The target is a bacterial HicB-like antitoxin of toxin-antitoxin system domain-containing protein.

Target sequence: MKTLNDYMAMSYRMEIVEDKDEGGFVVSYPDLPGCITCGETVESAVANALDAKKAWLEAALEDGVEIHEPDSLEDYSGQFKLRIPRSLHRSLAEHSQREGISMNQYCVYLLSRNDAVFSK

Starting minibinder: SALEQILRLVERELRLEKDPEGKKVLQKVIELTRKVIALGLKPGEEKIYDIPGPPPLTYRFKATEKAVTLNVFQRNADGSITIPLFIWFPVNN

Structure prediction before any mutation:
Amino acid sequence: MKTLNDYMAMSYRMEIVEDKDEGGFVVSYPDLPGCITCGETVESAVANALDAKKAWLEAALEDGVEIHEPDSLEDYSGQFKLRIPRSLHRSLAEHSQREGISMNQYCVYLLSRNDAVFSK
Amino acid sequence: SALEQILRLVERELRLEKDPEGKKVLQKVIELTRKVIALGLKPGEEKIYDIPGPPPLTYRFKATEKAVTLNVFQRNADGSITIPLFIWFPVNN
Repeated sequence: MKTLNDYMAMSYRMEIVEDKDEGGFVVSYPDLPGCITCGETVESAVANALDAKKAWLEAALEDGVEIHEPDSLEDYSGQFKLRIPRSLHRSLAEHSQREGISMNQYCVYLLSRNDAVFSK
Repeated sequence: SALEQILRLVERELRLEKDPEGKKVLQKVIELTRKVIALGLKPGEEKIYDIPGPPPLTYRFKATEKAVTLNVFQRNADGSITIPLFIWFPVNN
């Protein structure tokens, strides 16, 4: 079982947003649901956020709330199997050969370009 | 005070919130925070408000010597807990 100290050592990212209307900075943790605080400066907002993270984790451990670990590239091998129609396979092979690159390189290009488009 | 800071943070979030259900939660937080300010919240105390749904939510204000927390959560039928909002502020900031 993971402890408070184990979770505190994990890299939960902060999102910091300036409040241009009233000043100050709002900080939240995307991977710790609902965890939010603020401060008048970036320094104080971040200090408050670190304490808010600890308090959130303490409450979660006490109440038995599921604690998700932060997303990490270390959890992804970069490899998976994909089943595709035979006609698509032939098309990818033909297009990659035309471009002078491997089919894998061609697929990475297509996936990267289109994943970025849908992330906008 | 920390409760007044919570109130100001939630008022900021309400101005930005676009989801009607999220707005209702933030409005209830404002209402309850003002009530807790009027009643007072001393270190070691907590005030808990169970507000019927949908969805039913619990609003827990808790004070220690160092901080005030607002924990808004839902206990699901399977026993798990969802936390839509968790705010922390130091007492002397």

All structures and binding outcomes here are computed rather than measured.

The first mutant is Phe73Thr, in the binder's third strand, where the phenylalanine has no steady contact with the target. This replacement is expected to strengthen the complex. Thr73 only grazes the target's Asp63, so the contacts don't really explain the gain. The mutant becomes the incumbent, the design on which further replacements are made and against which they are judged.

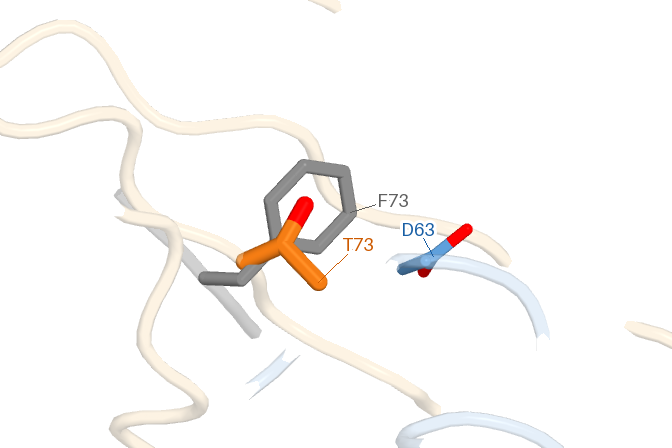
Phe73Thr beside target Asp63, with the old side chain gray, the new one orange and the target residue blue. In every panel, a dashed line is a polar contact in that particular model; the text follows the consensus of the predictions, so the two can differ.

Pro90Asn changes a proline in the binder's fifth strand that rests against the target's Asn48. What it does, basically, is reduce predicted binding. Asn90 hardly reaches Asn48, which suggests that in this setting it gives up the proline's packing and gets little back.

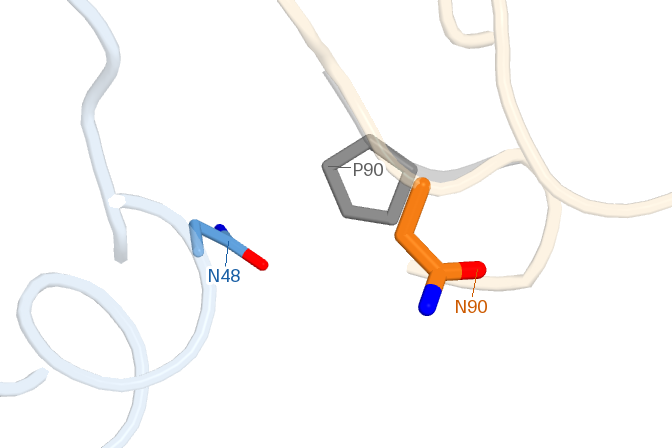
Pro90Asn, shown with target Asn48.

Ile81Arg+Trp88Val alters the fourth and fifth strands. Ile81 lies against the target's Val65, while Trp88 covers target Asn48, Asp51 and Ala52 and makes a backbone hydrogen bond to Thr37. Swapping in this pair is predicted to leave a far weaker binder. Arg81 only brushes target Asp63 and Val65. Val88 keeps the hydrogen bond but packs against Ala52 alone, and the salt bridge from binder Lys66 to target Asp51 disappears. Lost nonpolar packing at either position could be responsible.

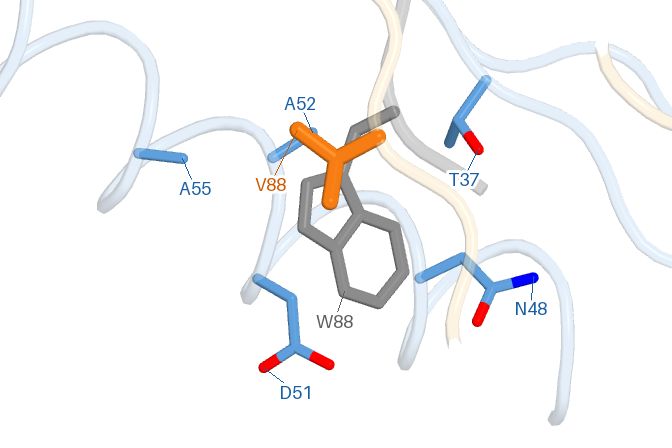
Trp88Val with target Thr37, Asn48, Asp51, Ala52 and Ala55.

Leu57Arg replaces a second-strand leucine that makes no lasting target contact. With it, the modelled association seems to hold. Arg57 doesn't engage the target either. Binder Leu9 comes off target Thr37, and binder Ile87 off target Ile36, apparently at little cost. The incumbent stays.

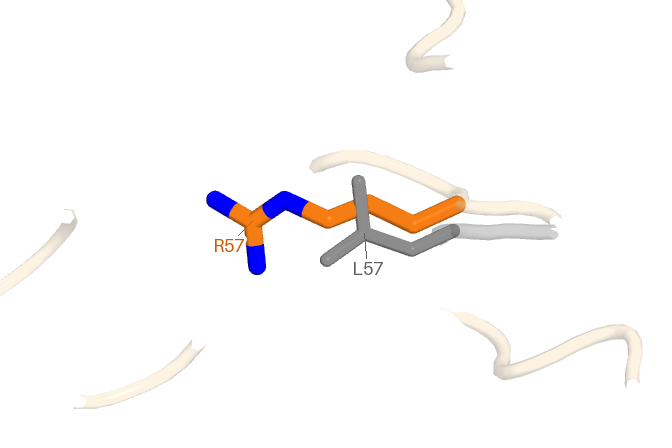
Leu57Arg, with no target residue near enough to draw.

Lys66Asn+Phe86Val takes out the loop lysine that pairs with target Asp51, along with a fifth-strand phenylalanine. Phe86 sets its ring against the target's helical Ala55 and Trp56, and its backbone hydrogen-bonds to that of target Gly34 and Ile36. With these replacements, the complex is predicted to form far less readily. Asn66 loses the salt bridge, yet Val86 keeps the same partners, and binder Ile81 and Ile83 even pick up target Asp63 and Ala59, respectively. Valine may fill the space less well than a ring, though the two replacements can't be separated here.

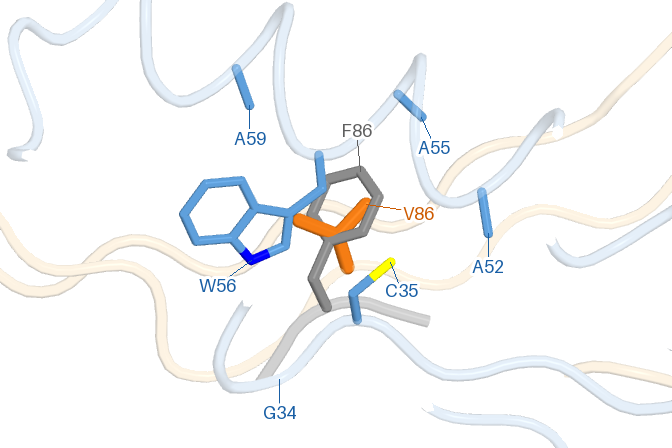
Phe86Val with target Gly34, Cys35, Ala52, Ala55, Trp56 and Ala59.

Trp88Tyr puts a smaller aromatic in place of the tryptophan lying over target Asn48, Asp51 and Ala52. Predicted affinity afterwards: about unchanged. Tyr88 trades Asn48 for Ala55 on the target helix, keeps the bond to target Thr37 and adds a backbone hydrogen bond with Ile36. Tyrosine seems an adequate stand-in, but the incumbent keeps its tryptophan.

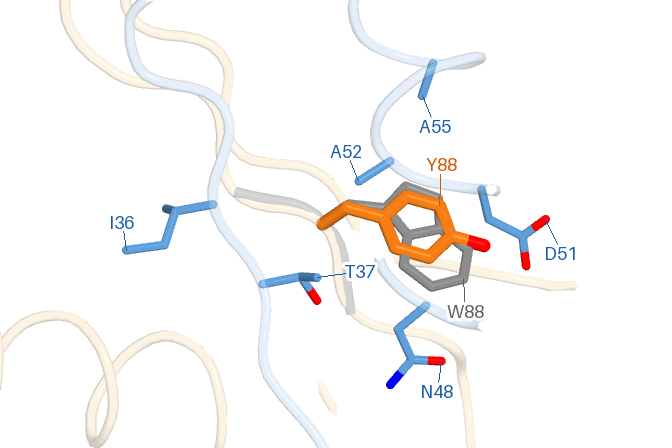
Trp88Tyr among target Ile36, Thr37, Asn48, Asp51, Ala52 and Ala55.

Lys35Glu reverses a charge in the binder's second helix, at a position with no steady target contact. Note that it is expected to leave the complex much as it is. Glu35 also stays out of the interface. The bridge from binder Lys66 to target Asp51 drops out, hinting that it is dispensable and that Phe86Val was the costlier half of Lys66Asn+Phe86Val.

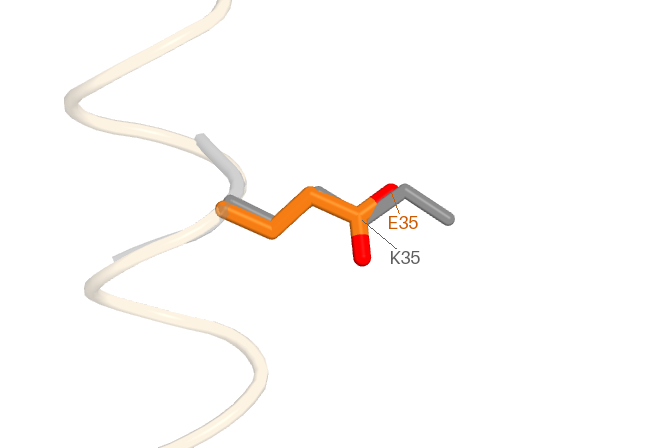
Lys35Glu, with no target residue within drawing distance.

Phe86Asn+Trp88Tyr changes two rings facing the target helix, one on Ala55 and Trp56, the other on Asn48, Asp51 and Ala52. The net effect is to reduce computed binding. Asn86 retains its backbone bonds and target Trp56 but loses Ala55. Tyr88 packs against target Asp51 and Ala52, and binder Lys66 loses its salt bridge. Since Trp88Tyr alone is neutral, the likely culprit is the small, polar Asn86 facing a nonpolar patch.

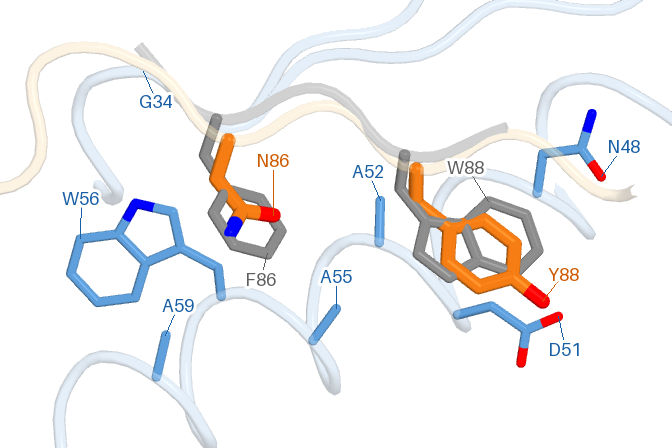
Phe86Asn+Trp88Tyr with target Gly34, Asn48, Asp51, Ala52, Ala55, Trp56 and Ala59.

In Val29Ala+Phe89Tyr, the second-helix valine has no stable target contact, and the fifth-strand phenylalanine leans on target Cys38. Swapping these in should, by prediction, give a stronger binder. Tyr89 still leans on Cys38 and Ala29 makes no steady contact, while binder Lys66 loses its bridge and binder Ile87 leaves target Ile36. Nothing there accounts for the gain, and neither replacement can take the credit alone. Both go into the new incumbent.

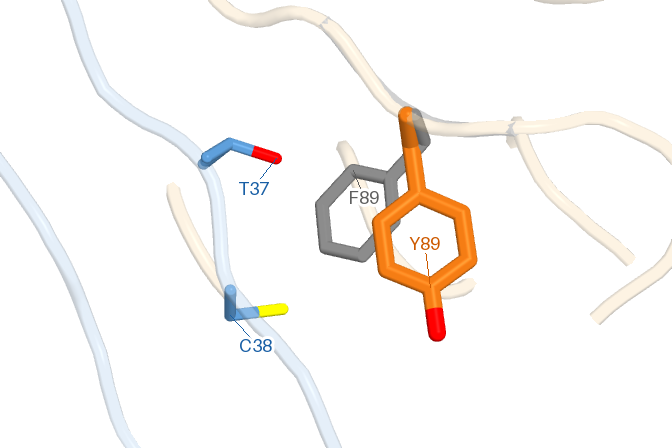
Phe89Tyr beside target Thr37 and Cys38.

Arg8Lys+Pro90Ala replaces a first-helix arginine that just reaches target Glu22 and the proline on target Asn48. With this pair, the modelled association seems to deteriorate sharply. The binder can't be placed reliably on the target, so there are no new contacts to interpret and no way to divide the blame.

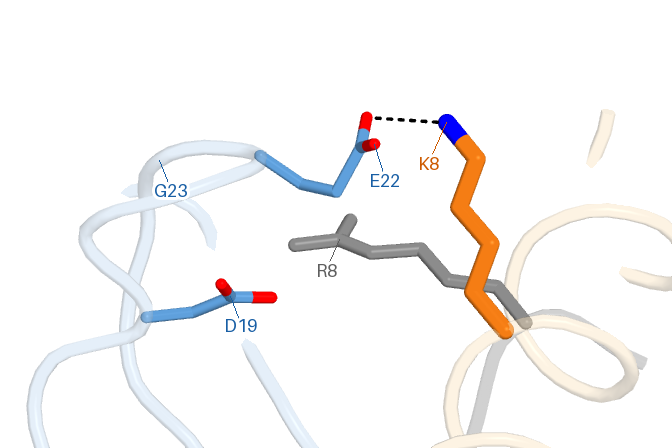
Arg8Lys with target Asp19, Glu22 and Gly23.

Ile83Phe enlarges a binder loop residue nestled against target Trp56, Ala60 and Val65. If the binder takes this replacement, the complex is expected to form about as readily. Phe83 keeps those partners and adds target Ala59. The patch appears to accept either hydrophobic side chain without rewarding extra bulk, and Ile83 stays.

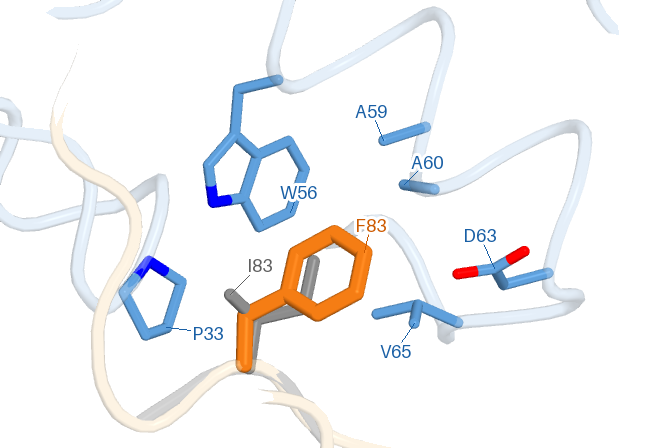
Ile83Phe among target Pro33, Trp56, Ala59, Ala60, Asp63 and Val65.

Ile81Trp+Phe86Trp enlarges both the isoleucine on target Val65 and the phenylalanine on target Ala55 and Trp56. Computed affinity after the change: greatly reduced. Trp81 only skims Val65, whereas Trp86 keeps the old contacts and extends to target Cys35 and Ala52. Touching more residues need not mean fitting better, and either indole may be too bulky for its site.

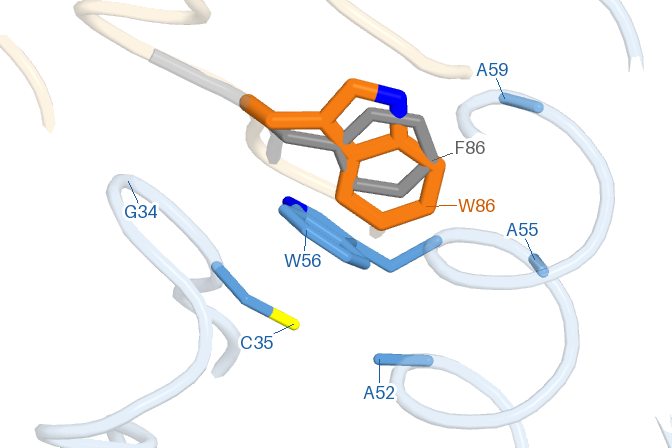
Phe86Trp with target Gly34, Cys35, Ala52, Ala55, Trp56 and Ala59.

Ile81Val+Pro84Tyr trims the isoleucine on target Val65 and replaces a loop proline that lightly touches target Gly34. The pair is expected to weaken the complex severely. No trustworthy bound arrangement emerges, so any reason is a guess: valine may fall short of Val65, or the loop may lose a shape the proline supports.

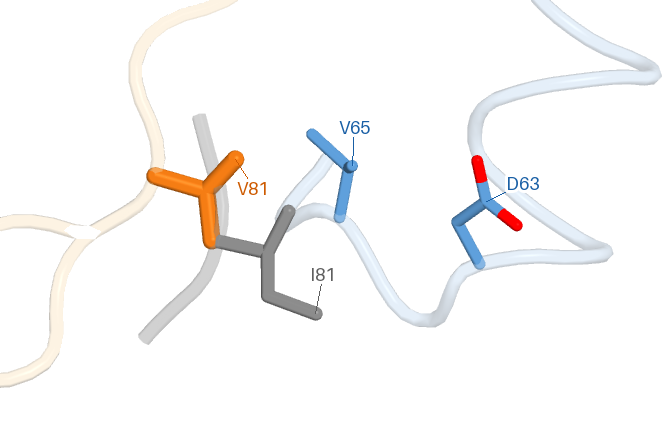
Ile81Val, laid onto the incumbent's pose, with target Asp63 and Val65.

Trp88Tyr+Pro90Asn combines two replacements already seen separately. In the incumbent, Trp88 covers target Asn48, Asp51 and Ala52, and Pro90 also rests on Asn48. What the pair does, basically, is boost predicted binding. Tyr88 keeps the backbone bonds to target Ile36 and Thr37 and packs against Thr37, Asp51, Ala52 and Ala55. Asn90 now both packs against and hydrogen-bonds to target Asn48, and binder Asn93 gains hydrogen bonds to that residue and to the backbone of target Cys38. Binder Lys66 regains its bridge, while binder Leu9 leaves target Ile36 and Thr37.

Singly, Trp88Tyr is neutral and Pro90Asn unfavorable, so perhaps the smaller ring frees the target's Asn48 for polar partners. Those single mutants lack Val29Ala+Phe89Tyr, however, so the background may matter too. This mutant becomes the incumbent.

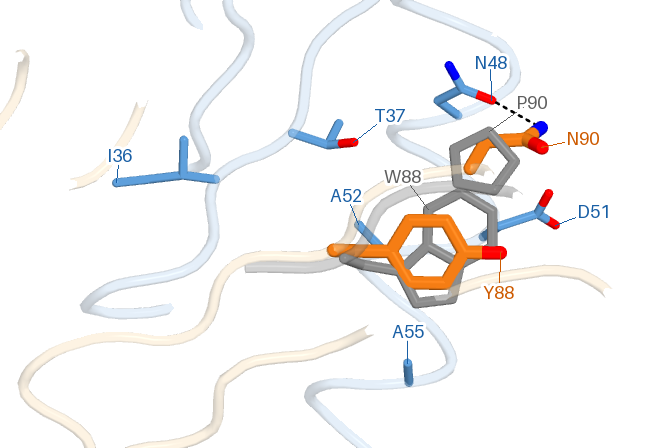
Trp88Tyr+Pro90Asn with target Ile36, Thr37, Asn48, Asp51, Ala52 and Ala55.

Gln5Glu+Thr33Ala alters the binder's first and second helices, at positions with no persistent target contact. Swapping them in is predicted to leave a roughly equally good binder. Neither new residue engages the target, which probably explains the indifference, and neither is kept.

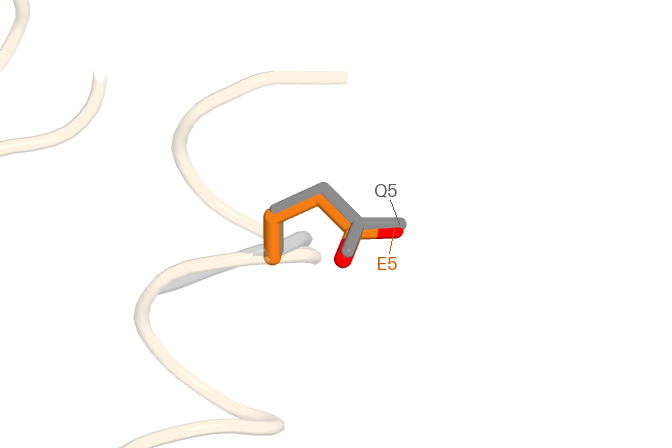
Gln5Glu, with no target residue close enough to show.

Pro84Leu+Tyr89Val replaces the proline grazing target Gly34 and the tyrosine on target Cys38. In the model, the association seems to hold. Leu84 grazes Gly34 as before, and Val89 only brushes target Thr37. Binder Asn90 loses its packing against target Asn48, and binder Asn93 its bond to Cys38, but binder Gln5 settles against Cys38, possibly compensating. Neither the proline nor the ring looks essential in this background. The incumbent is unchanged.

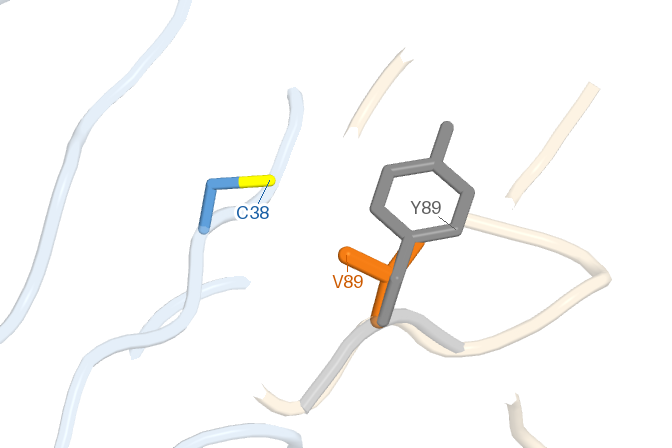
Tyr89Val beside target Cys38.

Arg60His+Phe86Ser changes a second-strand arginine in marginal contact with target Asp63, plus the ring on target Ala55 and Trp56. If the binder undergoes both, its complex is predicted to form less readily. His60 has no steady contact. Ser86 keeps the backbone bonds but none of the packing, and binder Tyr88 also loses target Ala55. The missing ring is the likelier cause, in line with the other mutants at 86, though it isn't isolated here.

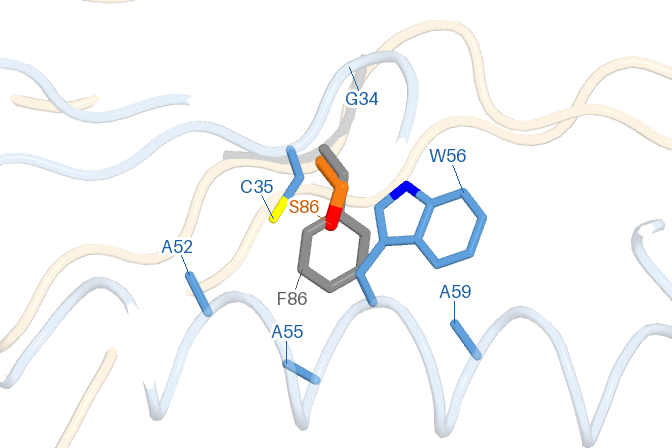
Phe86Ser with target Gly34, Cys35, Ala52, Ala55, Trp56 and Ala59.

Asn93Leu replaces the binder's C-terminal residue, which hydrogen-bonds to target Asn48 and the backbone of Cys38. Predicted affinity after this replacement: reduced. Leu93 lies against target Ser44 and Asn48, but its side chain cannot form hydrogen bonds, and nonpolar contact seems a poor exchange at this polar spot. Asn93 stays.

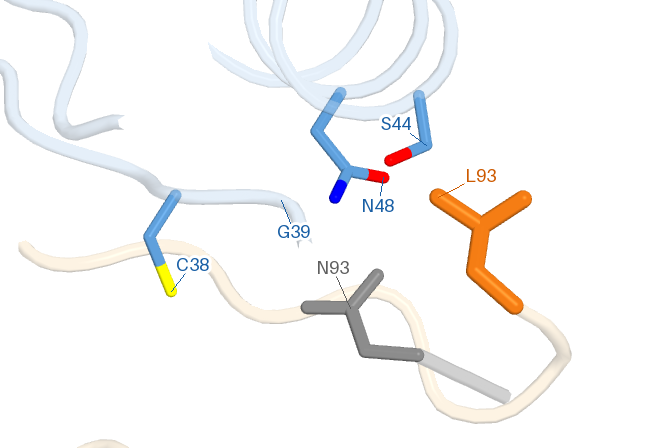
Asn93Leu with target Cys38, Gly39, Ser44 and Asn48.

The best design overall carries Val29Ala+Phe73Thr+Trp88Tyr+Phe89Tyr+Pro90Asn. It is predicted to bind far better than the start, and its interface is modelled with confidence.

Final sequence: SALEQILRLVERELRLEKDPEGKKVLQKAIELTRKVIALGLKPGEEKIYDIPGPPPLTYRFKATEKAVTLNVTQRNADGSITIPLFIYYNVNN

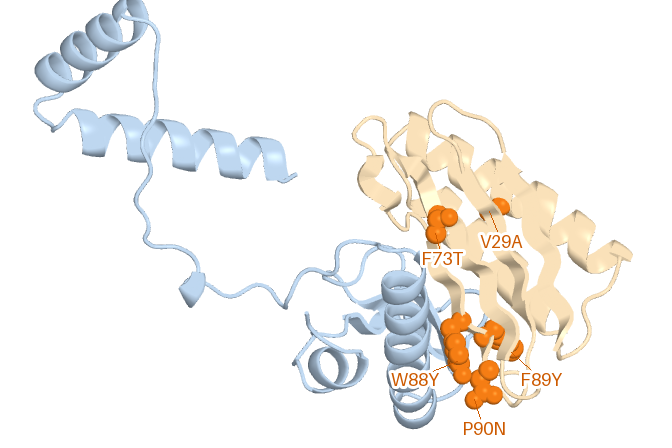
The whole final complex, with the target pale blue, the binder pale orange and the side chains that differ from the start as orange spheres.

What the predictions favor against this target is a binder strand that hydrogen-bonds through its backbone to target Gly34, Ile36 and Thr37 while laying aromatic side chains on the neighboring helix. Binder position 86 does best with phenylalanine, facing target Ala55 and Trp56. Position 88 takes tryptophan or tyrosine, with tyrosine favored in combination with Asn90. Around target Asn48, the favored arrangement is polar, with hydrogen bonds from binder Asn90 and Asn93.

The target's nonpolar Trp56, Ala60 and Val65 suit isoleucine or phenylalanine at binder position 83, with isoleucine at 81 alongside. The binder's first helix completes the interface: Arg8 forms a salt bridge with target Asp19, Leu9 and Arg12 lie on target Val26, and Glu13 lies on target Ile36, although no mutant tests these individually. Thr73 and the Ala29 and Tyr89 pair are favored for reasons the contacts don't reveal, while the binder's Lys66 salt bridge looks optional.

The predictions argue against leucine at 93 and against changing Pro90 while Trp88 remains. They also disfavor every mutant that shrinks or enlarges Phe86, replaces Ile81 or puts valine at 88, with the caveat that each of those carries a second replacement. Intact backbone hydrogen bonds don't appear to be enough at 86 and 88 unless the side chains also fit the target helix.